# Shaping a nanobody against the putative ribosomal protein YlxQ

Target, YlxQ from Lactobacillaceae: MINKDNQILNLVGLAMRAGKLVLGTEPTLSAIRGQKVFLVFFPSDGGKSQAKKFADKSNFYNIKLVQDYTKKQLTDAIGVNRGVFAIADQGFSRKIKQLISEKERN

Starting nanobody (VHH): DVQLVESGGGLVQAGGSLRLSCAASGFLISNDVMYWGRQAPGKGREWVSGISVGVGFTAYASSVKGRFTISRDNAKNTLYLQMNNLKPEDTALYYCARYRYEGPTGPFEYWGQGTQVTVSS

In silico complex, binder last:
């Protein structure tokens, strides 16, 4: 039985295979400013200064930021050593947001 | 062992239809994320369509949306790709792939050998 976190990370992995991720710190910040992404991931064990930068930018541009997963979880899910990325597709983003919301409601 | 065997390819006239099958063994497709990809001569691999059976999600590349439909039969442990209104640019080797994130052991990705689809004008 796959838990909710694995379901979310599986869809993130599928989004990567579909070519729908913007990868890396600076490309992700640029995409947030350009409002070309709908969901941002920053690792839970990332640096505090960078975490605040991403939180401030995501909030300013009204884009959801997910910090629930470690760098290892995120890099394992997408298959490359990039712990910061965003989803550039509405369909994937809406479904992943739905799963996150369901996880938070128990 | 995980095995994926594609079938259903062939030669078809433009505007025609084909249904591809991907028979899976060694895992249950109901528990995994699966996708179809293709590789045309002289081009890189292109993602075509994906499905997450457990969460009821499907997605399509823009080049095939509205013409292709991904589906599955859990009892037969088989993934399908229904291809309608085929065009010469759909000519490619089509393969199915399995992807599963399962925590610390990392992701497992497997793909089959593929089945050739050739669309003549």

The site is almost entirely helical. The target's N10, L14, R17 and A18 form its middle, covered by the binder's V33 and Y35 (CDR1), W47 (framework), and Y99 and E109 (CDR3). On one flank, CDR2 lies against target Q7, L11, F92 and K95. On the other, CDR3 reaches target D76 and A77. Numbering is sequential along each chain and follows no antibody scheme.

All structures and outcomes here come from computation, not from experiment. Each step modifies the current lead and is judged against it.

## 1. Y101→V and E102→Q

In CDR3, Y101 rests against target N6, L9, D76 and A77, with a backbone hydrogen bond to N10, while E102 only grazes target N6. Computed binding stays about level, and the starting design remains the current lead. V101 keeps the hydrogen bond and sits on target L9, N10 and A77, which suggests that a smaller hydrophobic residue can cover the essentials.

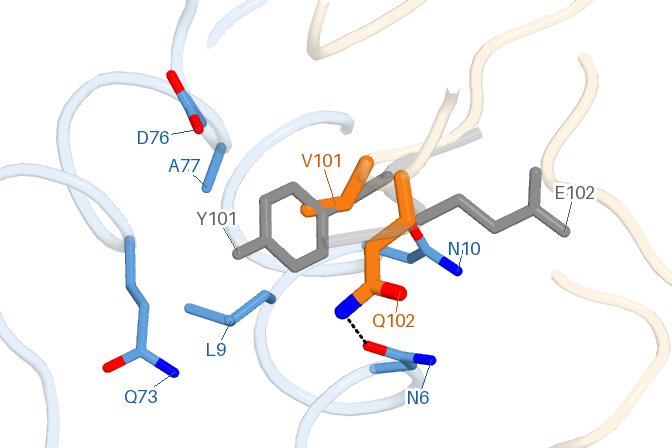
Y101→V and E102→Q, with old side chains in gray, new ones in orange, and target residues including L9, N10 and A77 in blue. Each close-up shows one of several predicted models, with close polar atoms joined by dashes; the text follows the consensus of the predictions, so the two can differ.

## 2. Y35→P and G103→P

Y35 in CDR1 lies across target L14 and R17, and G103 in CDR3 brushes target N6 and D76. This variant is predicted to bind more weakly. P103 settles against target N6, but P35 loses R17 and hardly reaches L14. Uncovering the middle of the site is a likely cost, although either proline could also strain the backbone.

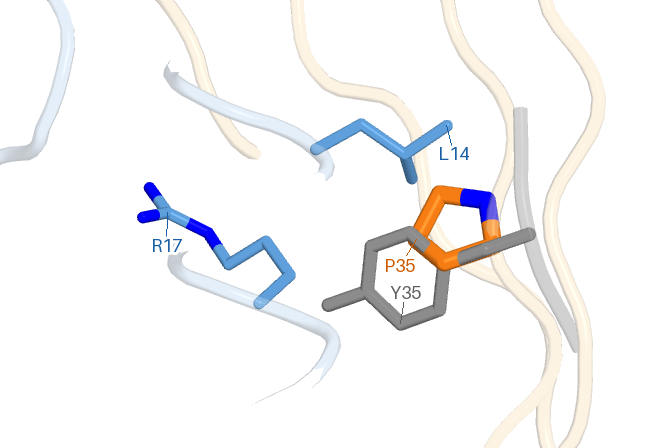
Y35→P beside target L14 and R17.

## 3. N31→R and Y99→D

N31 in CDR1 has only a glancing contact with target I2. Y99 leans on target G13 and R17 and hydrogen-bonds to the backbone of A77. Computed binding goes down sharply. The complex cannot be modelled reliably, so there are no new contacts to read. Replacing a central ring with a short, charged side chain is plausibly costly, but R31 may contribute.

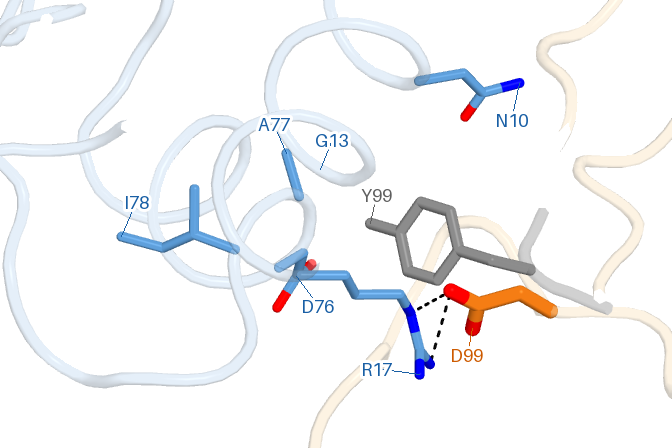
Y99→D near target G13, R17 and A77.

## 4. V33→H and F57→W

V33 sits on target N10 and L14, and F57 in CDR2 nestles among target L11, G91, F92 and K95. The result is a far poorer predicted binder, with no dependable placement on the target. Both replacements are bulkier, so crowding at either position is a reasonable guess.

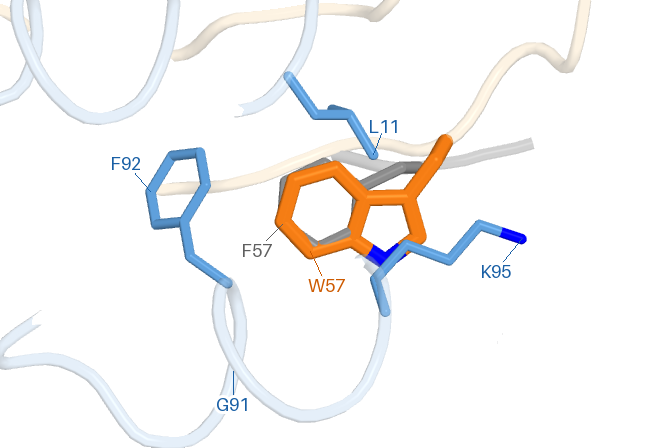
F57→W with target L11, G91, F92 and K95.

## 5. V33→W and P104→N

V33 contacts target N10 and L14, whereas P104 in CDR3 just skims target K72 and D76. Together the changes are predicted to weaken binding. W33 meets target Q7 and N10 but leaves L14, N104 stays peripheral, and the binder's Y101 gains packing against target N10. The indole may be too large for the place valine occupies beside L14.

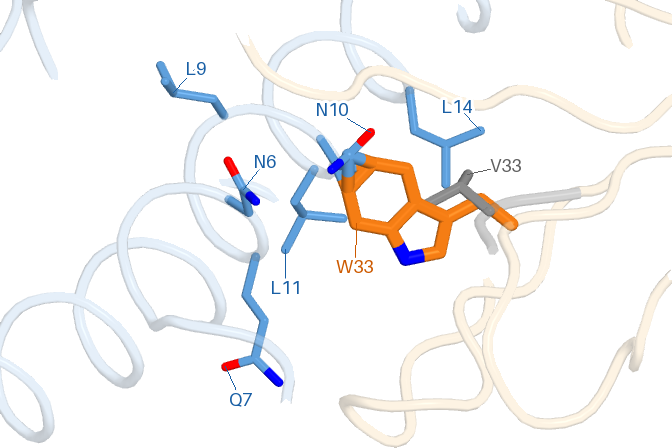
V33→W near target Q7, N10 and L14.

## 6. Y99→F and Y101→L

Of these CDR3 tyrosines, Y99 contacts target G13 and R17 and hydrogen-bonds to the A77 backbone, while Y101 covers target N6, L9, D76 and A77. Predicted binding is essentially unchanged, so the current lead stands. F99 fits against target N10, G13, R17 and A77, and L101 against L9, N10 and A77. The hydrogen bonds to A77 and N10 both disappear, so nonpolar packing seems able to stand in for them.

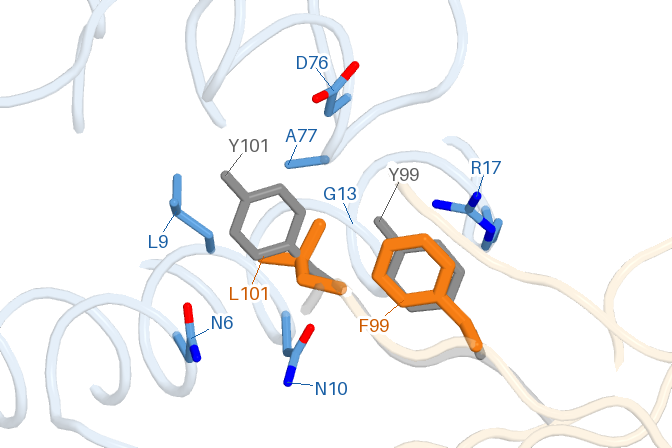
Y99→F and Y101→L among target L9, N10, G13, R17 and A77.

## 7. V55→L and F57→Q

In CDR2, V55 touches target Q7, K95 and L99, with a backbone hydrogen bond to K95. F57 occupies the neighbouring patch of target L11, G91, F92 and K95. The variant is predicted to bind far more weakly, and its position on the target is uncertain. Glutamine is probably a poor substitute for a phenyl ring on this largely nonpolar surface, though the effect of L55 cannot be separated.

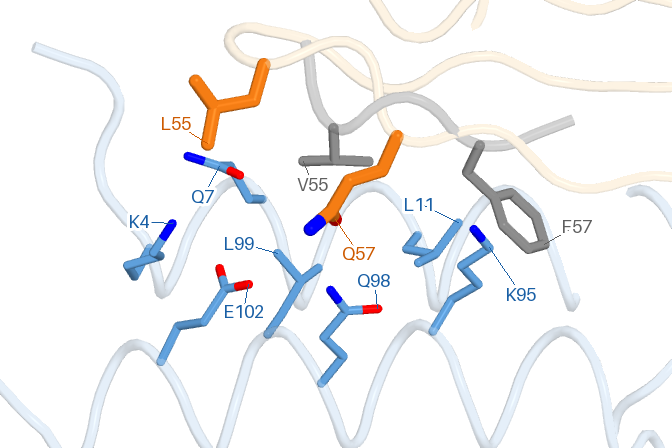
V55→L and F57→Q near target Q7, L11, K95 and L99.

## 8. A59→M and Y101→L

A59 in CDR2 presents its methyl group to target F92, and Y101 spans target N6, L9, D76 and A77. Computed binding goes down steeply. M59 still contacts F92, and L101 makes the same contacts as in step 6. Because leucine is tolerated there, albeit alongside F99, suspicion falls on methionine's bulk. The contacts alone do not explain so large a drop.

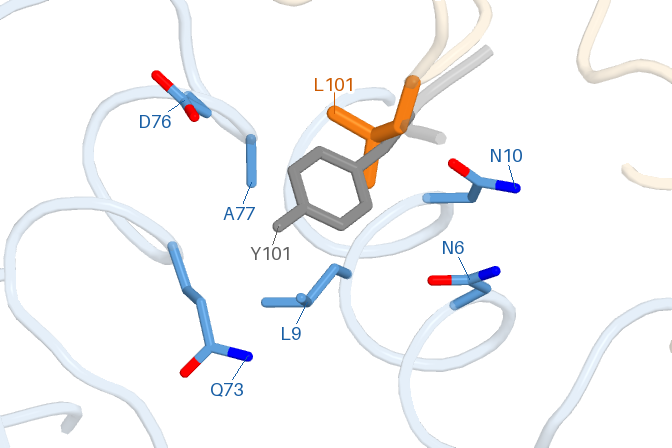
Y101→L beside target L9, N10, D76 and A77.

## 9. G50→Y and P104→A

G50 in CDR2 lies just within reach of target L14, and P104 lightly touches target K72 and D76. This pair is predicted to weaken binding greatly, and no trustworthy complex emerges. A glycine so near the middle of the interface may leave no room for a ring, although removing the proline could also loosen CDR3.

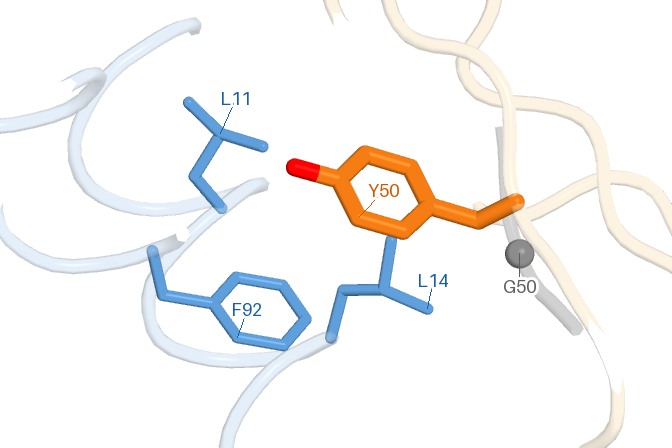
G50→Y with target L11, L14 and F92.

## 10. G54→E and Y99→F

G54 in CDR2 scarcely meets target Q7, while Y99 contacts target G13, R17 and the A77 backbone. Computed binding goes up, and both changes enter the current lead. E54 lies along target Q7 and hydrogen-bonds to it. F99 trades its hydrogen bond for added packing on target N10 and A77, and the binder's F57 now reaches target L14. Since F99 brings no net gain in step 6, filling the space beside Q7 may be what helps, but neither change is tested alone.

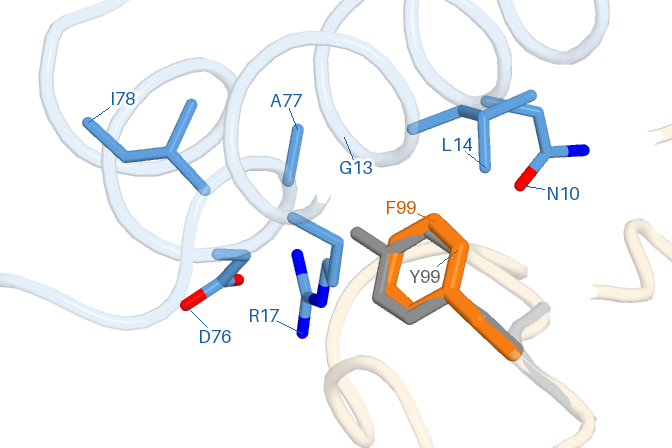
Y99→F among target N10, G13, R17 and A77.

## 11. E54→D and Y101→N

E54 holds its hydrogen bond to target Q7, and Y101 lies over target N6, L9, D76 and A77. Shortening both gives a poorer predicted binder. D54 and N101 retain only faint contacts, their hydrogen bonds are gone, and the binder's F57 slips off target L14. With valine and leucine tolerated at 101, the loss of hydrophobic character there is a likely contributor.

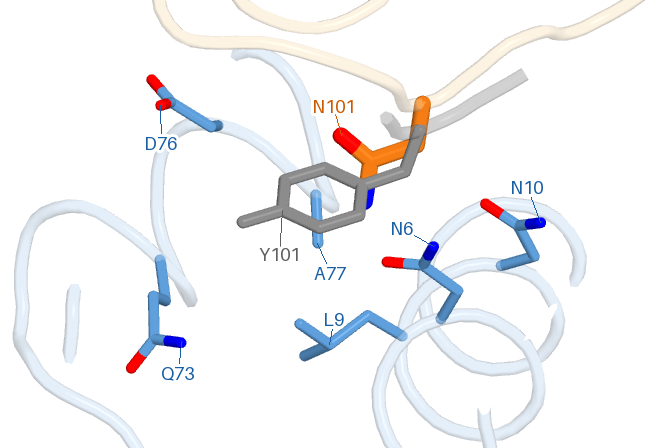
Y101→N near target N6, L9, N10, D76 and A77.

## 12. E54→H and A59→M

Both positions are in CDR2, with E54 against target Q7 and A59 against target F92. The variant is predicted to bind more weakly. H54 preserves the packing and hydrogen bond with Q7, and M59 stays on F92, though the binder's F57 loses target L14. Methionine at 59 again accompanies a decline, perhaps because it nudges CDR2 out of its best fit.

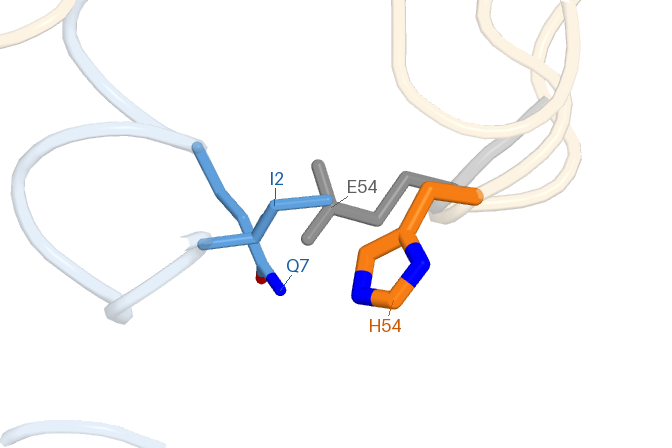
E54→H beside target I2 and Q7.

## 13. Y35→F and F99→V

Y35 covers target L14 and R17, and F99 covers target N10, G13, R17 and A77. Here computed binding goes down. F35 keeps only L14 and V99 merely grazes N10, so neither supports R17. The binder's F57 and Y101 also lose target L14 and N6, respectively. Arginine's long chain and flat guanidinium pair well with aromatic rings, and stripping those contacts probably accounts for part of the loss.

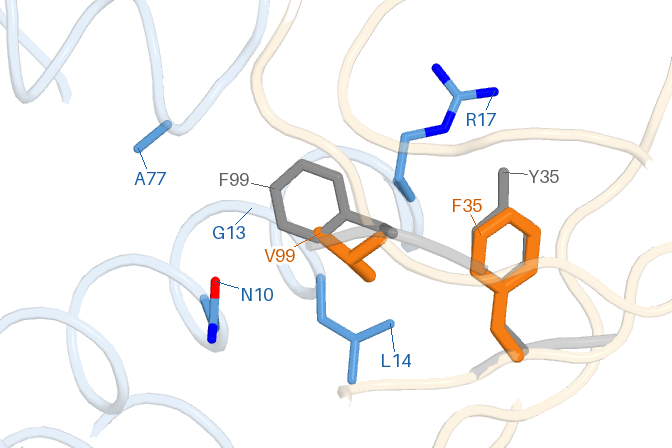
Y35→F and F99→V around target N10, G13, L14 and R17.

## 14. S52→I and E109→D

S52 in CDR2 makes marginal contact with target L11, and E109 forms a salt bridge with target R17. The new design is predicted to bind more tightly and becomes the current lead. I52 presses against target N10, L11 and L14, while D109 keeps the salt bridge. Nearby, the binder's F99 exchanges target N10 for L14, and V55 gives up a contact with target L11. Placing a branched hydrocarbon against the target's leucines is the likelier source of the gain, though D109 may share in it.

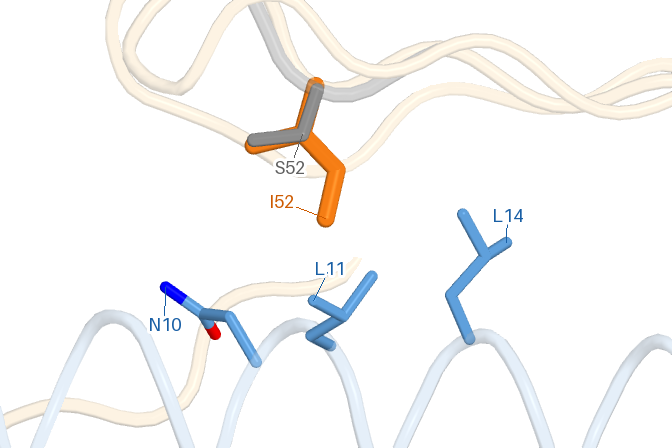
S52→I with target N10, L11 and L14.

## 15. I51→V and A59→N

In CDR2, I51 is at the edge of contact with target L14, and A59 rests on target F92. These changes are predicted to weaken binding. Both new residues keep the same partners, and the binder's Y101 loses a contact with target Q73, so the contacts offer little explanation. As with methionine, a residue larger than alanine may fit poorly at 59.

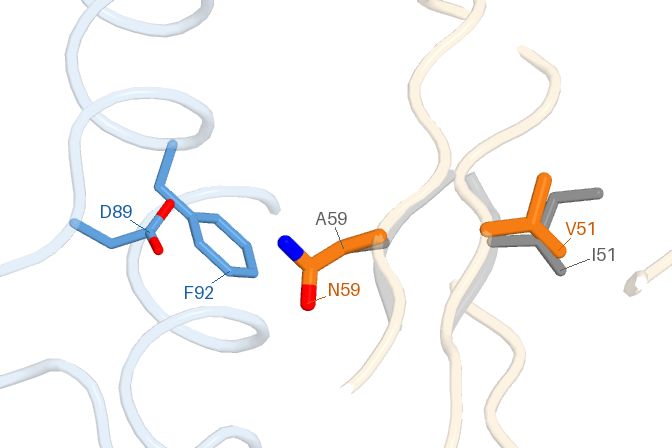
I51→V and A59→N, shown with target D89 and F92.

## 16. D32→Y and G106→R

Neither D32 in CDR1 nor G106 in CDR3 has a persistent contact with the target. The variant is a better predicted binder and takes over as the current lead. Y32 still has no steady partner, but R106 reaches target D76 and G79 and forms a salt bridge with D76. The binder's P104 gains a backbone hydrogen bond to target K72, while its I52, Y101 and P107 release target N10, Q73 and D76, respectively. Better coverage around D76 is a plausible cause, although Y32 could act indirectly.

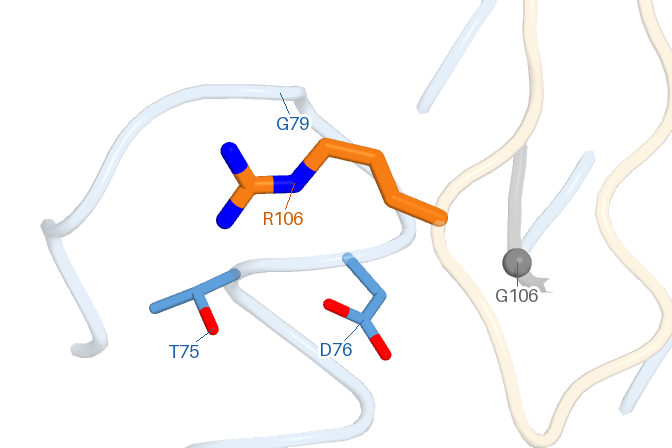
G106→R near target T75, D76 and G79.

## 17. E54→L and R106→I

E54 hydrogen-bonds to target Q7, and R106 pairs with target D76 while touching G79. Computed binding hardly moves, and the current lead is kept. L54 only brushes Q7, I106 lies against D76 without a salt bridge, and the binder's P104 loses its bond to target K72. These polar links therefore look dispensable. Having a sizeable side chain in place of glycine may matter more than its charge.

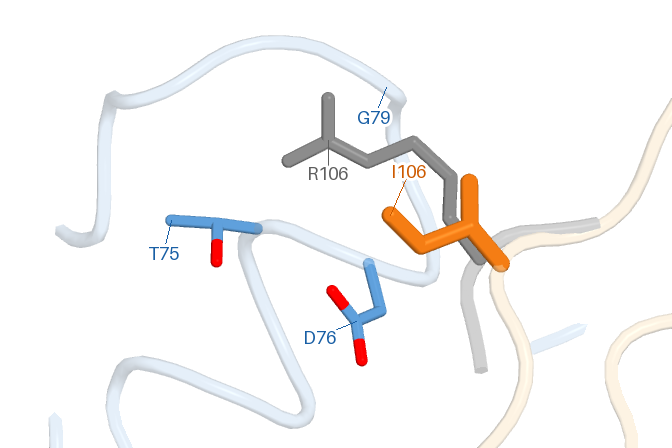
R106→I near target T75, D76 and G79.

## 18. F57→N and T105→H

F57 is surrounded by target L11, L14, G91, F92 and K95, whereas T105 in CDR3 just grazes target D76. The variant is predicted to bind much more weakly. H105 remains peripheral, and N57 keeps only a trace of contact with L11. Elsewhere in CDR2, I52 and E54 lose their packing on target L14 and Q7, respectively, and V55 loses its backbone bond to target K95. The phenyl ring appears to seat the whole loop.

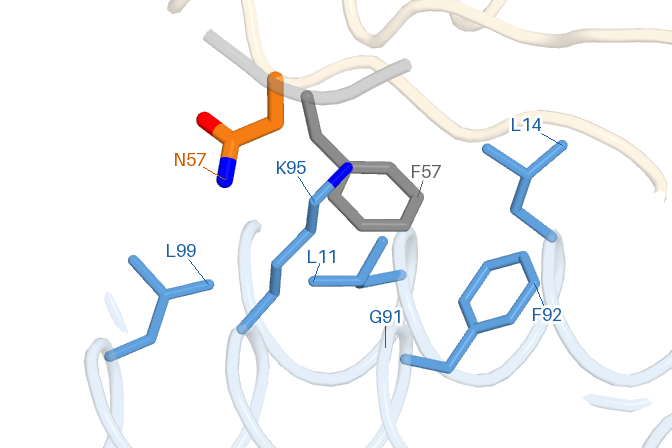
F57→N among target L11, L14, G91, F92 and K95.

## The final design

The best design is the one from step 16: DVQLVESGGGLVQAGGSLRLSCAASGFLISNYVMYWGRQAPGKGREWVSGIIVEVGFTAYASSVKGRFTISRDNAKNTLYLQMNNLKPEDTALYYCARFRYEGPTRPFDYWGQGTQVTVSS

It carries D32→Y, S52→I, G54→E, Y99→F, G106→R and E109→D. It is a far better predicted binder than the starting nanobody, and its interface is modelled with confidence.

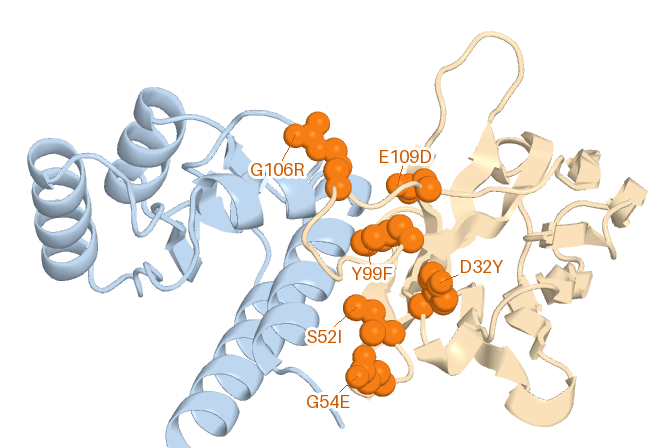
The final complex, with the target in pale blue, the binder in pale orange, and side chains that differ from the start as orange spheres.

## What this target wants from a binder

The predictions favor hydrophobic cover over target L11, L14 and F92, supplied by the binder's F57 and I52 with the compact V33 and A59 alongside. Around target R17 they favor aromatic residues, namely the binder's Y35, W47 and a phenylalanine or tyrosine at 99, together with an acidic residue at 109. Binder position 101 appears to need nonpolar surface against target L9 and A77, with tyrosine, leucine and valine all tolerated.

The rim looks more permissive. Side chains at binder positions 54 and 106, facing target Q7 and D76, accompany predicted gains, and charged and aliphatic pairs serve about equally.

Because the changes come in pairs, individual assignments remain inferences. With that caution, the predictions argue against polar replacements for the binder's F57, small residues at 99, asparagine at 101, loss of the tyrosine at 35, and added bulk at 33, 50 or 59.